A binder at this site on the Clp R domain-containing protein from an Acidimicrobiia bacterium faced a mixed chemical problem. Much of the surface was loop, with hydrocarbon side chains lying among exposed backbone groups, polar side chains and positively charged arginines. Covering such a surface displaces water, so a binder had to fit the nonpolar parts while offering partners to any polar groups it buried.

Target sequence: MSSLVQRLLAQAETKRHGGVVSRVHILVGILANVSPGALQRQFGQAAAGSPLAGAELVFHLVADPQSPDALAVRVMEVDPAA

Starting binder sequence: MKYTEEELRRLIYWAVGRAIESIKKNPESLVNNEEDIKEYLKFVVAALAEFYGADPEYVVKLFLEYAEKDEKLKEFIKKGLSA

A model of the two together, with the target as the first chain:
């Protein structure tokens, strides 16, 4: 499990307020060299058996390559299940 | 967003270089097989083209120019962005 995925799991847990999570909103910089498919796959594997299991990853792109966040990958917020 | 041809080339070429060097040097990179790299390259091409208002084919051209002296990288970019 990559150190990035471990960090994102910790961030998602920090924002969870109990209960099952339906979505995890991730800010992804255009230069961050993160494949959405790879992240979904590895996050899903690492989250198995936890309240984050099965959550949909929603990516929010920082499209400006000169942005301070162009290399960023971080959890913005999580959404509870209904 | 409108740029002169010279400005557009400079901005996109810089971003292309950053993207490729990040793949090579980022220990937290999640592009670890051919399909992941293809997906990332397609994503970046589309995003840069949209952000700068450029033709996606022009962005691909600049990727290939950046990889000019690395035939393995050049061929990989061609395969990743042609499908």
């Amino acid at each position: 499990m990559s150190s990035l995925v471990q960090r994102l799991l910790a961030q998602a847990e920090t924002k969870r307020h109990g209960g099952v999570v339906s979505r995890v909103h991730i800010l992804v910089g255009i230069l961050a060299n993160v494949s959405p498919g790879a992240l979904q796959r590895q996050f899903g594997q690492a989250a198995a058996g936890s309240p984050l299991a099965g959550a949909e990853l929603v990516f929010h792109l920082v499209a400006d390559p000169q942005s301070p966040d162009a290399l960023a990958v971080r959890v913005m917020e999580v959404d509870p299940a209904a | 967003m409108k740029y002169t041809e010279e400005e557009l080339r400079r901005l996109i070429y810089w971003a292309v270089g950053r993207a490729i060097e990040s793949i090579k040097k980022n220990p937290e990179s999640l592009v670890n097989n051919e399909e992941d790299i293809k997906e990332y390259l397609k994503f970046v091409v589309a995003a840069l083209a949209e952000f700068y208002g450029a033709d996606p084919e022009y962005v691909v051209k600049l990727f290939l120019e950046y990889a000019e002296k690395d035939e393995k990288l050049k061929e990989f970019i061609k395969k990743g962005l042609s499908a």

The starting design was an 83-residue minibinder that met the target with its first two helices and the loop between them. None of these binders was made or assayed, and all structures and binding effects are computational predictions.

## Variant 1: E5K

This replacement reversed the charge of binder Glu5, a first-helix residue with no steady target contact. Predicted binding was essentially unchanged, and the starting design remained the current lead. Lys5 made no lasting contact either, which probably explains why the charge mattered so little.

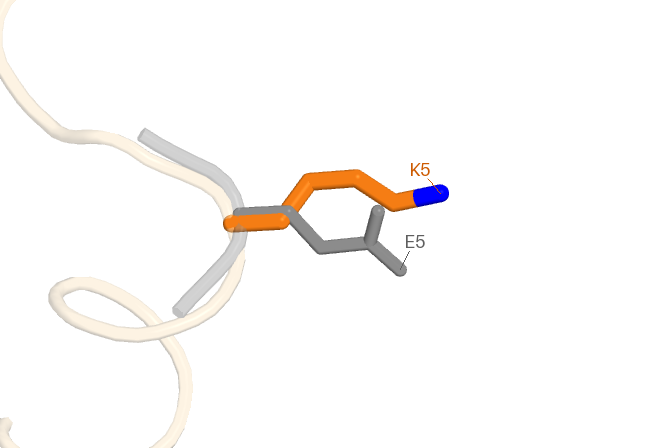
E5K, with no target residue near enough to draw; close-ups show the old side chain in gray, the new one in orange and target residues in blue. Throughout, dashed lines are the polar contacts of just the one model drawn; the text goes by what most predictions agree on, which may be fewer bonds.

## Variant 2: F51E

Binder Phe51, in the second helix, lay against target Ala63, Asp64 and Pro65. With glutamate in its place, the variant came out behind in the prediction and was dropped. No reliable binding pose emerged. The replacement likely removed a useful nonpolar cover from this loop while bringing a negative charge near target Asp64.

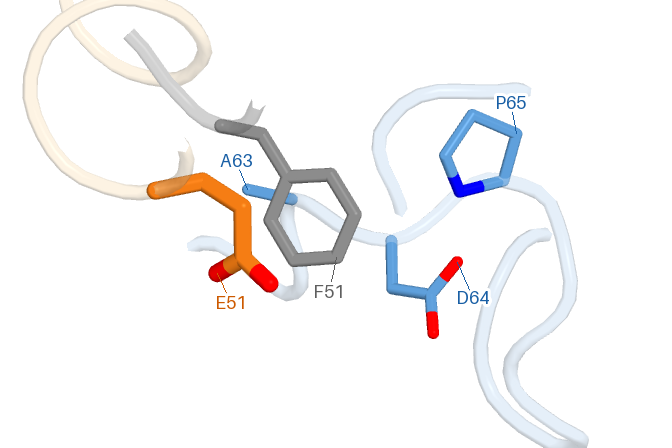
F51E beside target Ala63, Asp64 and Pro65.

## Variant 3: S29D

Ser29, in the binder's loop, hydrogen-bonded to target Asn33 before it was replaced by aspartate. The result was a predicted gain, and this variant became the current lead. Asp29 rested against target Ser2 instead, and binder Asp36 picked up contact with target Ala38. A shift in how the binder sat may have helped, although these modest contacts did not clearly explain the gain.

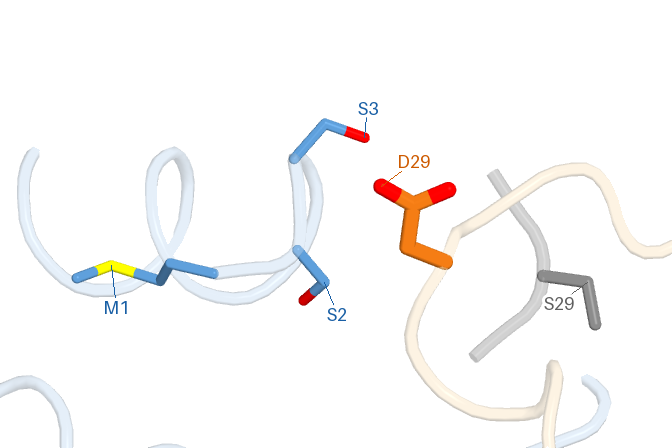
S29D near target Met1, Ser2 and Ser3, with the old binder superimposed on the new pose.

## Variant 4: L48I

Binder Leu48, in the second helix, packed against target Ile30 and was exchanged for its isomer, isoleucine. Predicted binding was much weaker, so the leucine stayed. The complex could not be modelled with confidence. Isoleucine is similarly hydrophobic but branches closer to the backbone, which suggests that this position depended on shape.

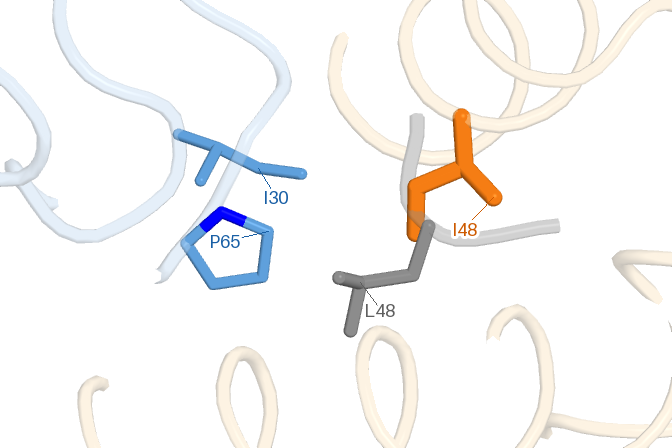
L48I with target Ile30 and Pro65.

## Variant 5: L48N

The same binder leucine, in contact with target Ile30, was next replaced by asparagine. This was expected to reduce affinity sharply and was not kept. Again there was no dependable pose. Asparagine branches where leucine does but ends in a polar amide, so the pair of variants implied that both leucine's shape and its nonpolar character mattered.

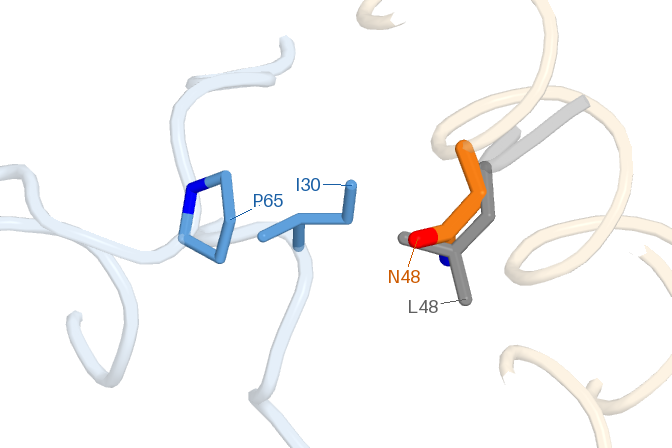
L48N with target Ile30 and Pro65.

## Variant 6: Y52L

Binder Tyr52, also in the second helix, sat against target Pro65 and was changed to leucine. The variant fell far behind the current lead in the prediction and was set aside. Its placement on the target was uncertain. Aromatic rings pack well against proline, and the shorter leucine probably could not reproduce that broad contact.

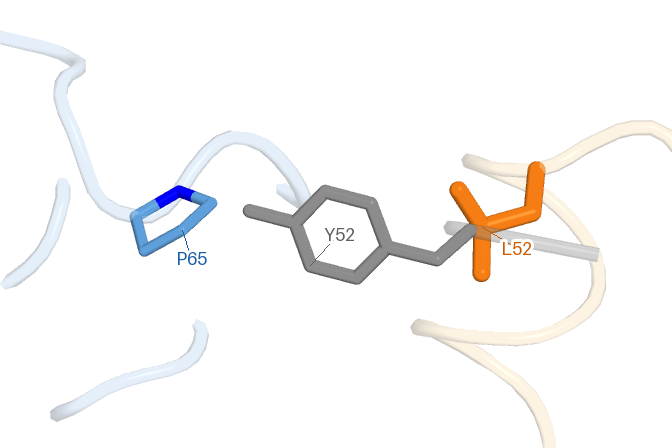
Y52L next to target Pro65.

## Variant 7: A47V

The small Ala47 of the binder's second helix touched target Ile30. Replacing it with valine was expected to enhance affinity, and the current lead now carried both S29D and A47V.

Val47 kept the Ile30 contact and also reached target Leu61 and Ala63. Binder Phe43 gained contact with target Ile30, while binder Leu48 traded that partner for target Pro65. The added methyl groups probably filled spare room in a hydrophobic patch, outweighing a lost hydrogen bond between binder Glu39 and target Ser35.

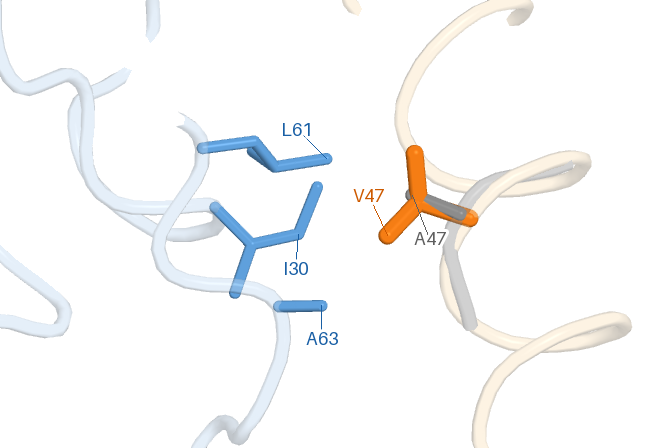
A47V among target Ile30, Leu61 and Ala63.

## Variant 8: L30R

In the current lead, binder loop residue Leu30 packed against target Leu4 and Asn33. With arginine there, predicted binding was stronger, and L30R joined the replacements carried forward.

Arg30 still lay against target Leu4, and it hydrogen-bonded to the backbone of target Ala32 and Leu71, while its own backbone bonded to target Gln42. Nearby, binder Glu28 exchanged a backbone hydrogen bond to target Ser3 for a packing contact. Arginine's hydrocarbon stem apparently preserved some of leucine's role while its tip reached backbone carbonyls, enough to offset the like charge of target Arg7 close by.

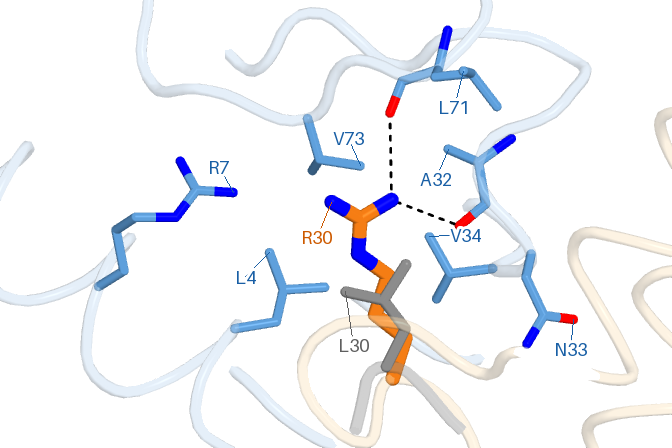
L30R with target Leu4, Arg7, Ala32, Asn33, Val34, Leu71 and Val73.

## Variant 9: A15Y

Binder Ala15, in the first helix, touched target Pro65 and was enlarged to tyrosine. A large predicted loss followed, and alanine was retained. No trustworthy pose was found. Although aromatic rings can suit proline, a position where a methyl group already reached the target probably had no room for one.

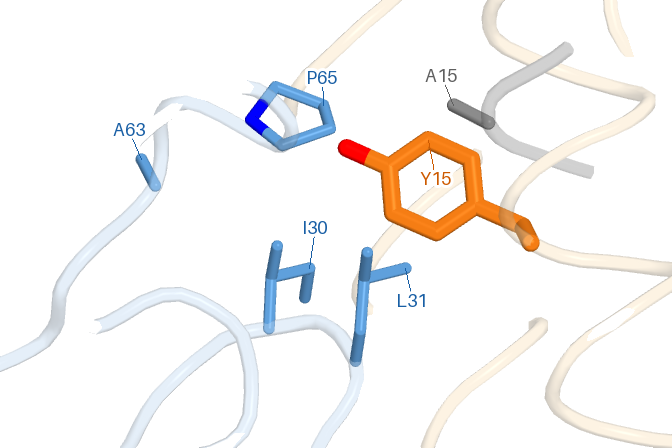
A15Y near target Ile30, Leu31, Ala63 and Pro65, with the variant superimposed on the earlier design's pose.

## Variant 10: R18E

Arg18, in the binder's first helix, leaned on target Leu31 and was replaced by the oppositely charged glutamate. The variant came out about level in the prediction, leaving the current lead in place. Glu18 touched the same leucine, suggesting that the contact relied on the hydrocarbon stem common to both side chains rather than on charge.

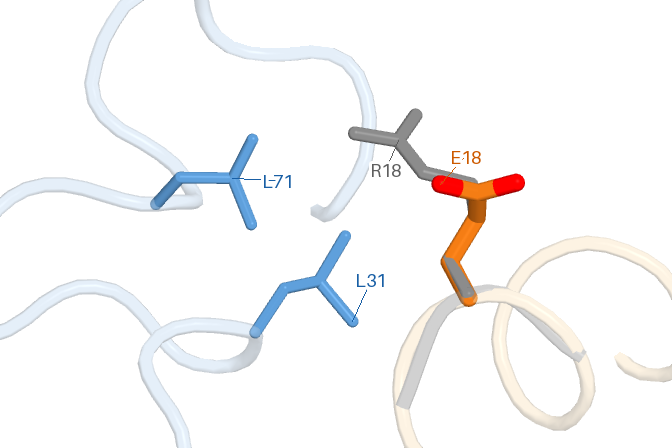
R18E beside target Leu31 and Leu71.

## Variant 11: I23F

Binder Ile23, in the first helix, packed against target Asn33 and was changed to phenylalanine. Predicted binding was weaker, and the replacement was not adopted.

Phe23 bonded to target Asn33 through its backbone. Binder Ala19 and Ser22 also gained hydrogen bonds to that asparagine, and binder Arg18 reached target Leu71. However, hydrogen bonds disappeared between binder Ser22 and the target Leu31 backbone, binder Asn26 and target Asn33, and the backbones of binder Glu28 and target Ser3. The ring seemed to force a less favorable polar arrangement.

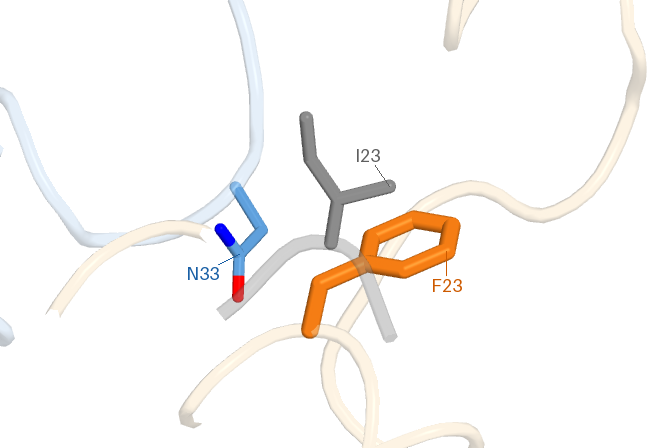
I23F next to target Asn33.

## Variant 12: I23H

Histidine was then placed at binder position 23, where isoleucine had rested on target Asn33. This variant came out far behind in the prediction, so Ile23 remained.

His23 both packed against and hydrogen-bonded to target Asn33, and binder Val31 gained contact with target Gln42. Yet binder Asn26 lost its bond to Asn33, and binder Glu28 lost its backbone bond and packing with target Ser3. Both rings tried here thus appeared to disturb the neighboring loop, though the contacts did not settle why histidine cost more.

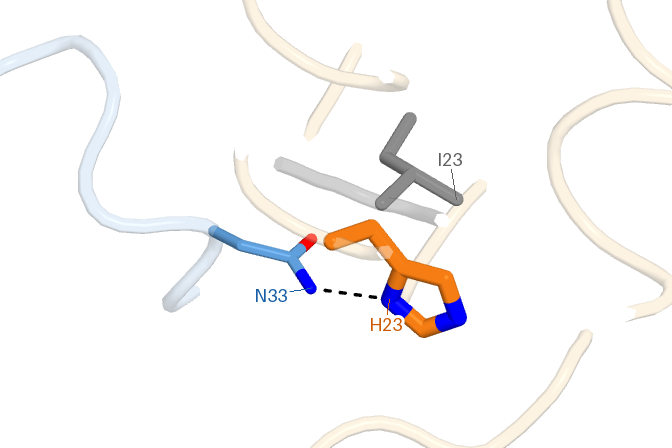
I23H next to target Asn33.

## Variant 13: E39R

Binder Glu39, in the second helix, lay against target Ser35 and Gly37 and formed a salt bridge with target Arg41. Replacing it with arginine was expected to reduce affinity greatly, and the glutamate was kept. The variant had no convincing pose. Most likely, the reversal turned attraction to Arg41 into repulsion.

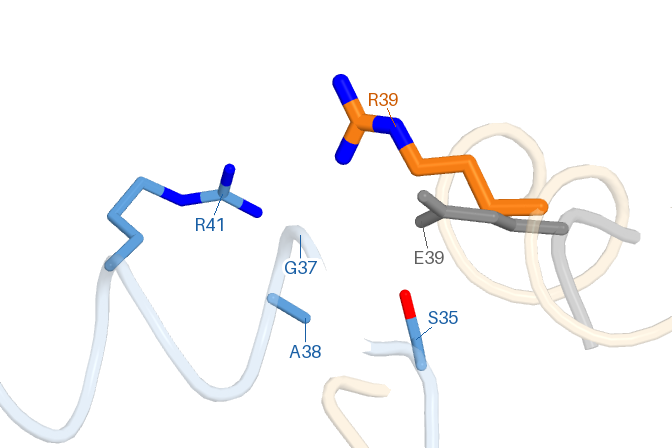
E39R with target Ser35, Gly37, Ala38 and Arg41.

## Variant 14: E28I

Binder loop residue Glu28 packed against target Ser3 and Leu4, made backbone-to-backbone hydrogen bonds with them, and formed a salt bridge with target Arg7. Isoleucine here gave a predicted loss and was discarded.

Ile28 only grazed target Ser3. Binder Asn26 also lost its bond to target Asn33, and binder Arg30 came away from target Leu4. The glutamate had probably anchored the loop, and may also have eased the repulsion between binder Arg30 and target Arg7.

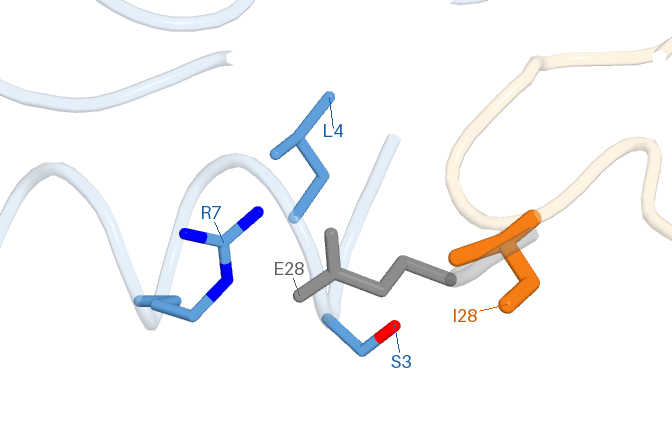
E28I near target Ser3, Leu4 and Arg7.

## Variant 15: A19Y

Ala19, in the binder's first helix, made only glancing contact with target Leu31 and was replaced by tyrosine. Predicted binding was far weaker, and the current lead stood.

Tyr19 packed against target Leu31 and Asn33 and hydrogen-bonded to the latter, while binder Arg18 and Val31 gained contacts with target Leu71 and Gln42, respectively. But binder Trp14 left target Pro65, and binder Ser22 and Asn26 lost their bonds to the target Leu31 backbone and Asn33. The bulky ring likely made its contacts by displacing the helix from more valuable ones.

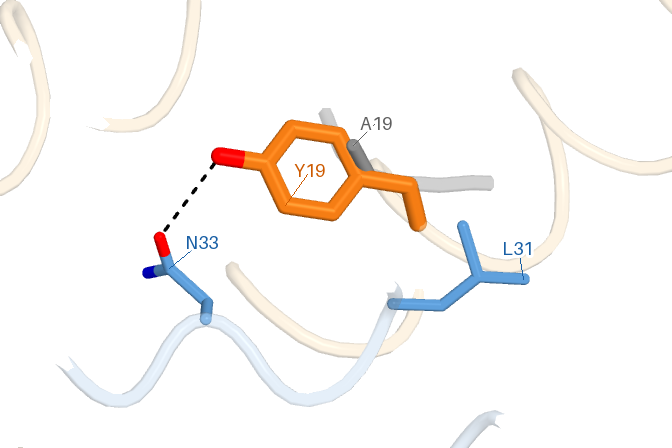
A19Y beside target Leu31 and Asn33.

## Variant 16: Y40F

Binder Tyr40, in the second helix, packed against target Ile30, Asn33 and Val34 and hydrogen-bonded to the backbone of Ile30 and Asn33. Phenylalanine, which lacks only the hydroxyl, produced a large predicted loss and was not carried forward. No pose could be assigned with confidence. The hydroxyl was probably needed to satisfy target backbone groups that the ring shielded from water.

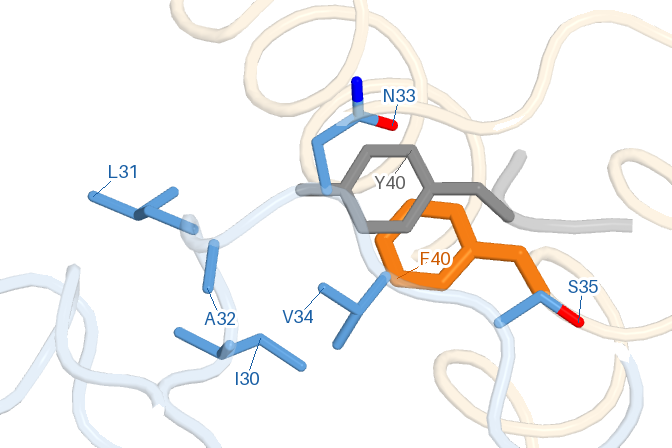
Y40F with target residues Ile30 through Ser35.

## Variant 17: F43H

Binder Phe43, in the second helix, contacted target Ile30, Ser35, Pro36 and Leu61 and was changed to histidine. The variant finished far behind in the prediction, so phenylalanine stayed. Its binding mode was unresolved. A smaller, more polar ring was presumably a poor match for these mostly hydrophobic surroundings.

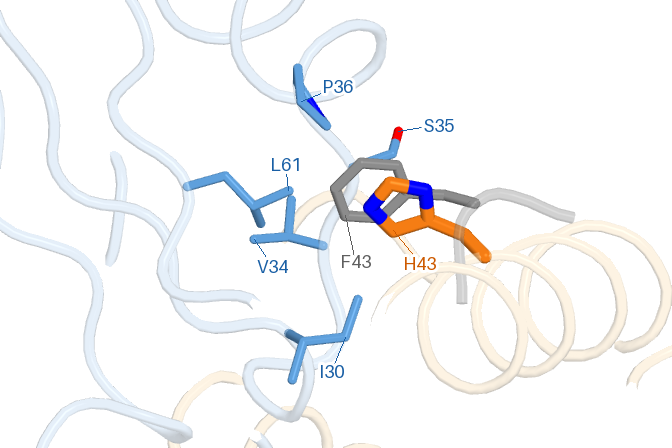
F43H near target Ile30, Val34, Ser35, Pro36 and Leu61, with the variant superimposed on the earlier design's pose.

## What the predictions favored

The best design was variant 8, which combined S29D, A47V and L30R. It came out far ahead of the starting design in the prediction, with a confidently modelled interface.

Final binder sequence: MKYTEEELRRLIYWAVGRAIESIKKNPEDRVNNEEDIKEYLKFVVAVLAEFYGADPEYVVKLFLEYAEKDEKLKEFIKKGLSA

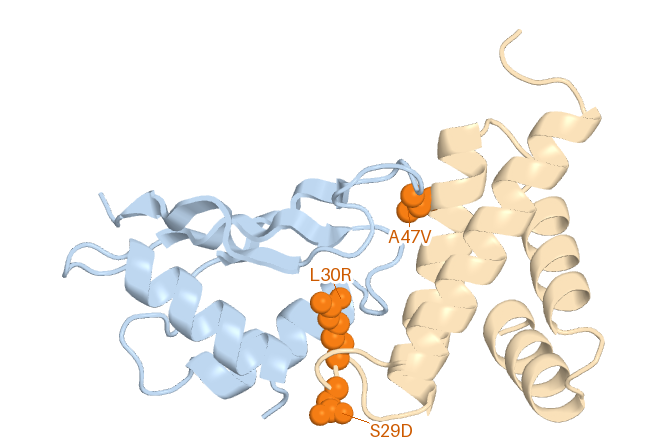
The whole final complex, with the target in pale blue, the binder in pale orange and side chains that differ from the start as orange spheres.

The predictions favored closely fitted nonpolar side chains over target Ile30, Leu61, Ala63 and Pro65: phenylalanine at binder position 43, valine at 47, leucine at 48, and aromatic rings at 51 and 52. Binder Trp14 also covered Pro65, but was never varied.

At the polar parts of the site, they favored binder Tyr40 and Arg30, which hydrogen-bonded to the target backbone, and Glu28 and Glu39, which paired with target Arg7 and Arg41. Aspartate was preferred to serine at binder position 29, although it had no steady contact in the final complex. Charge reversal at binder positions 5 and 18 made little predicted difference.

The changes to avoid, according to the predictions, were rings in place of binder Ala15, Ala19 or Ile23, polar side chains in the hydrophobic patch, and removal of the Tyr40 hydroxyl or either salt-bridging glutamate. New contacts did not compensate when they came with disruption of the existing network, notably the bond from binder Asn26 to target Asn33.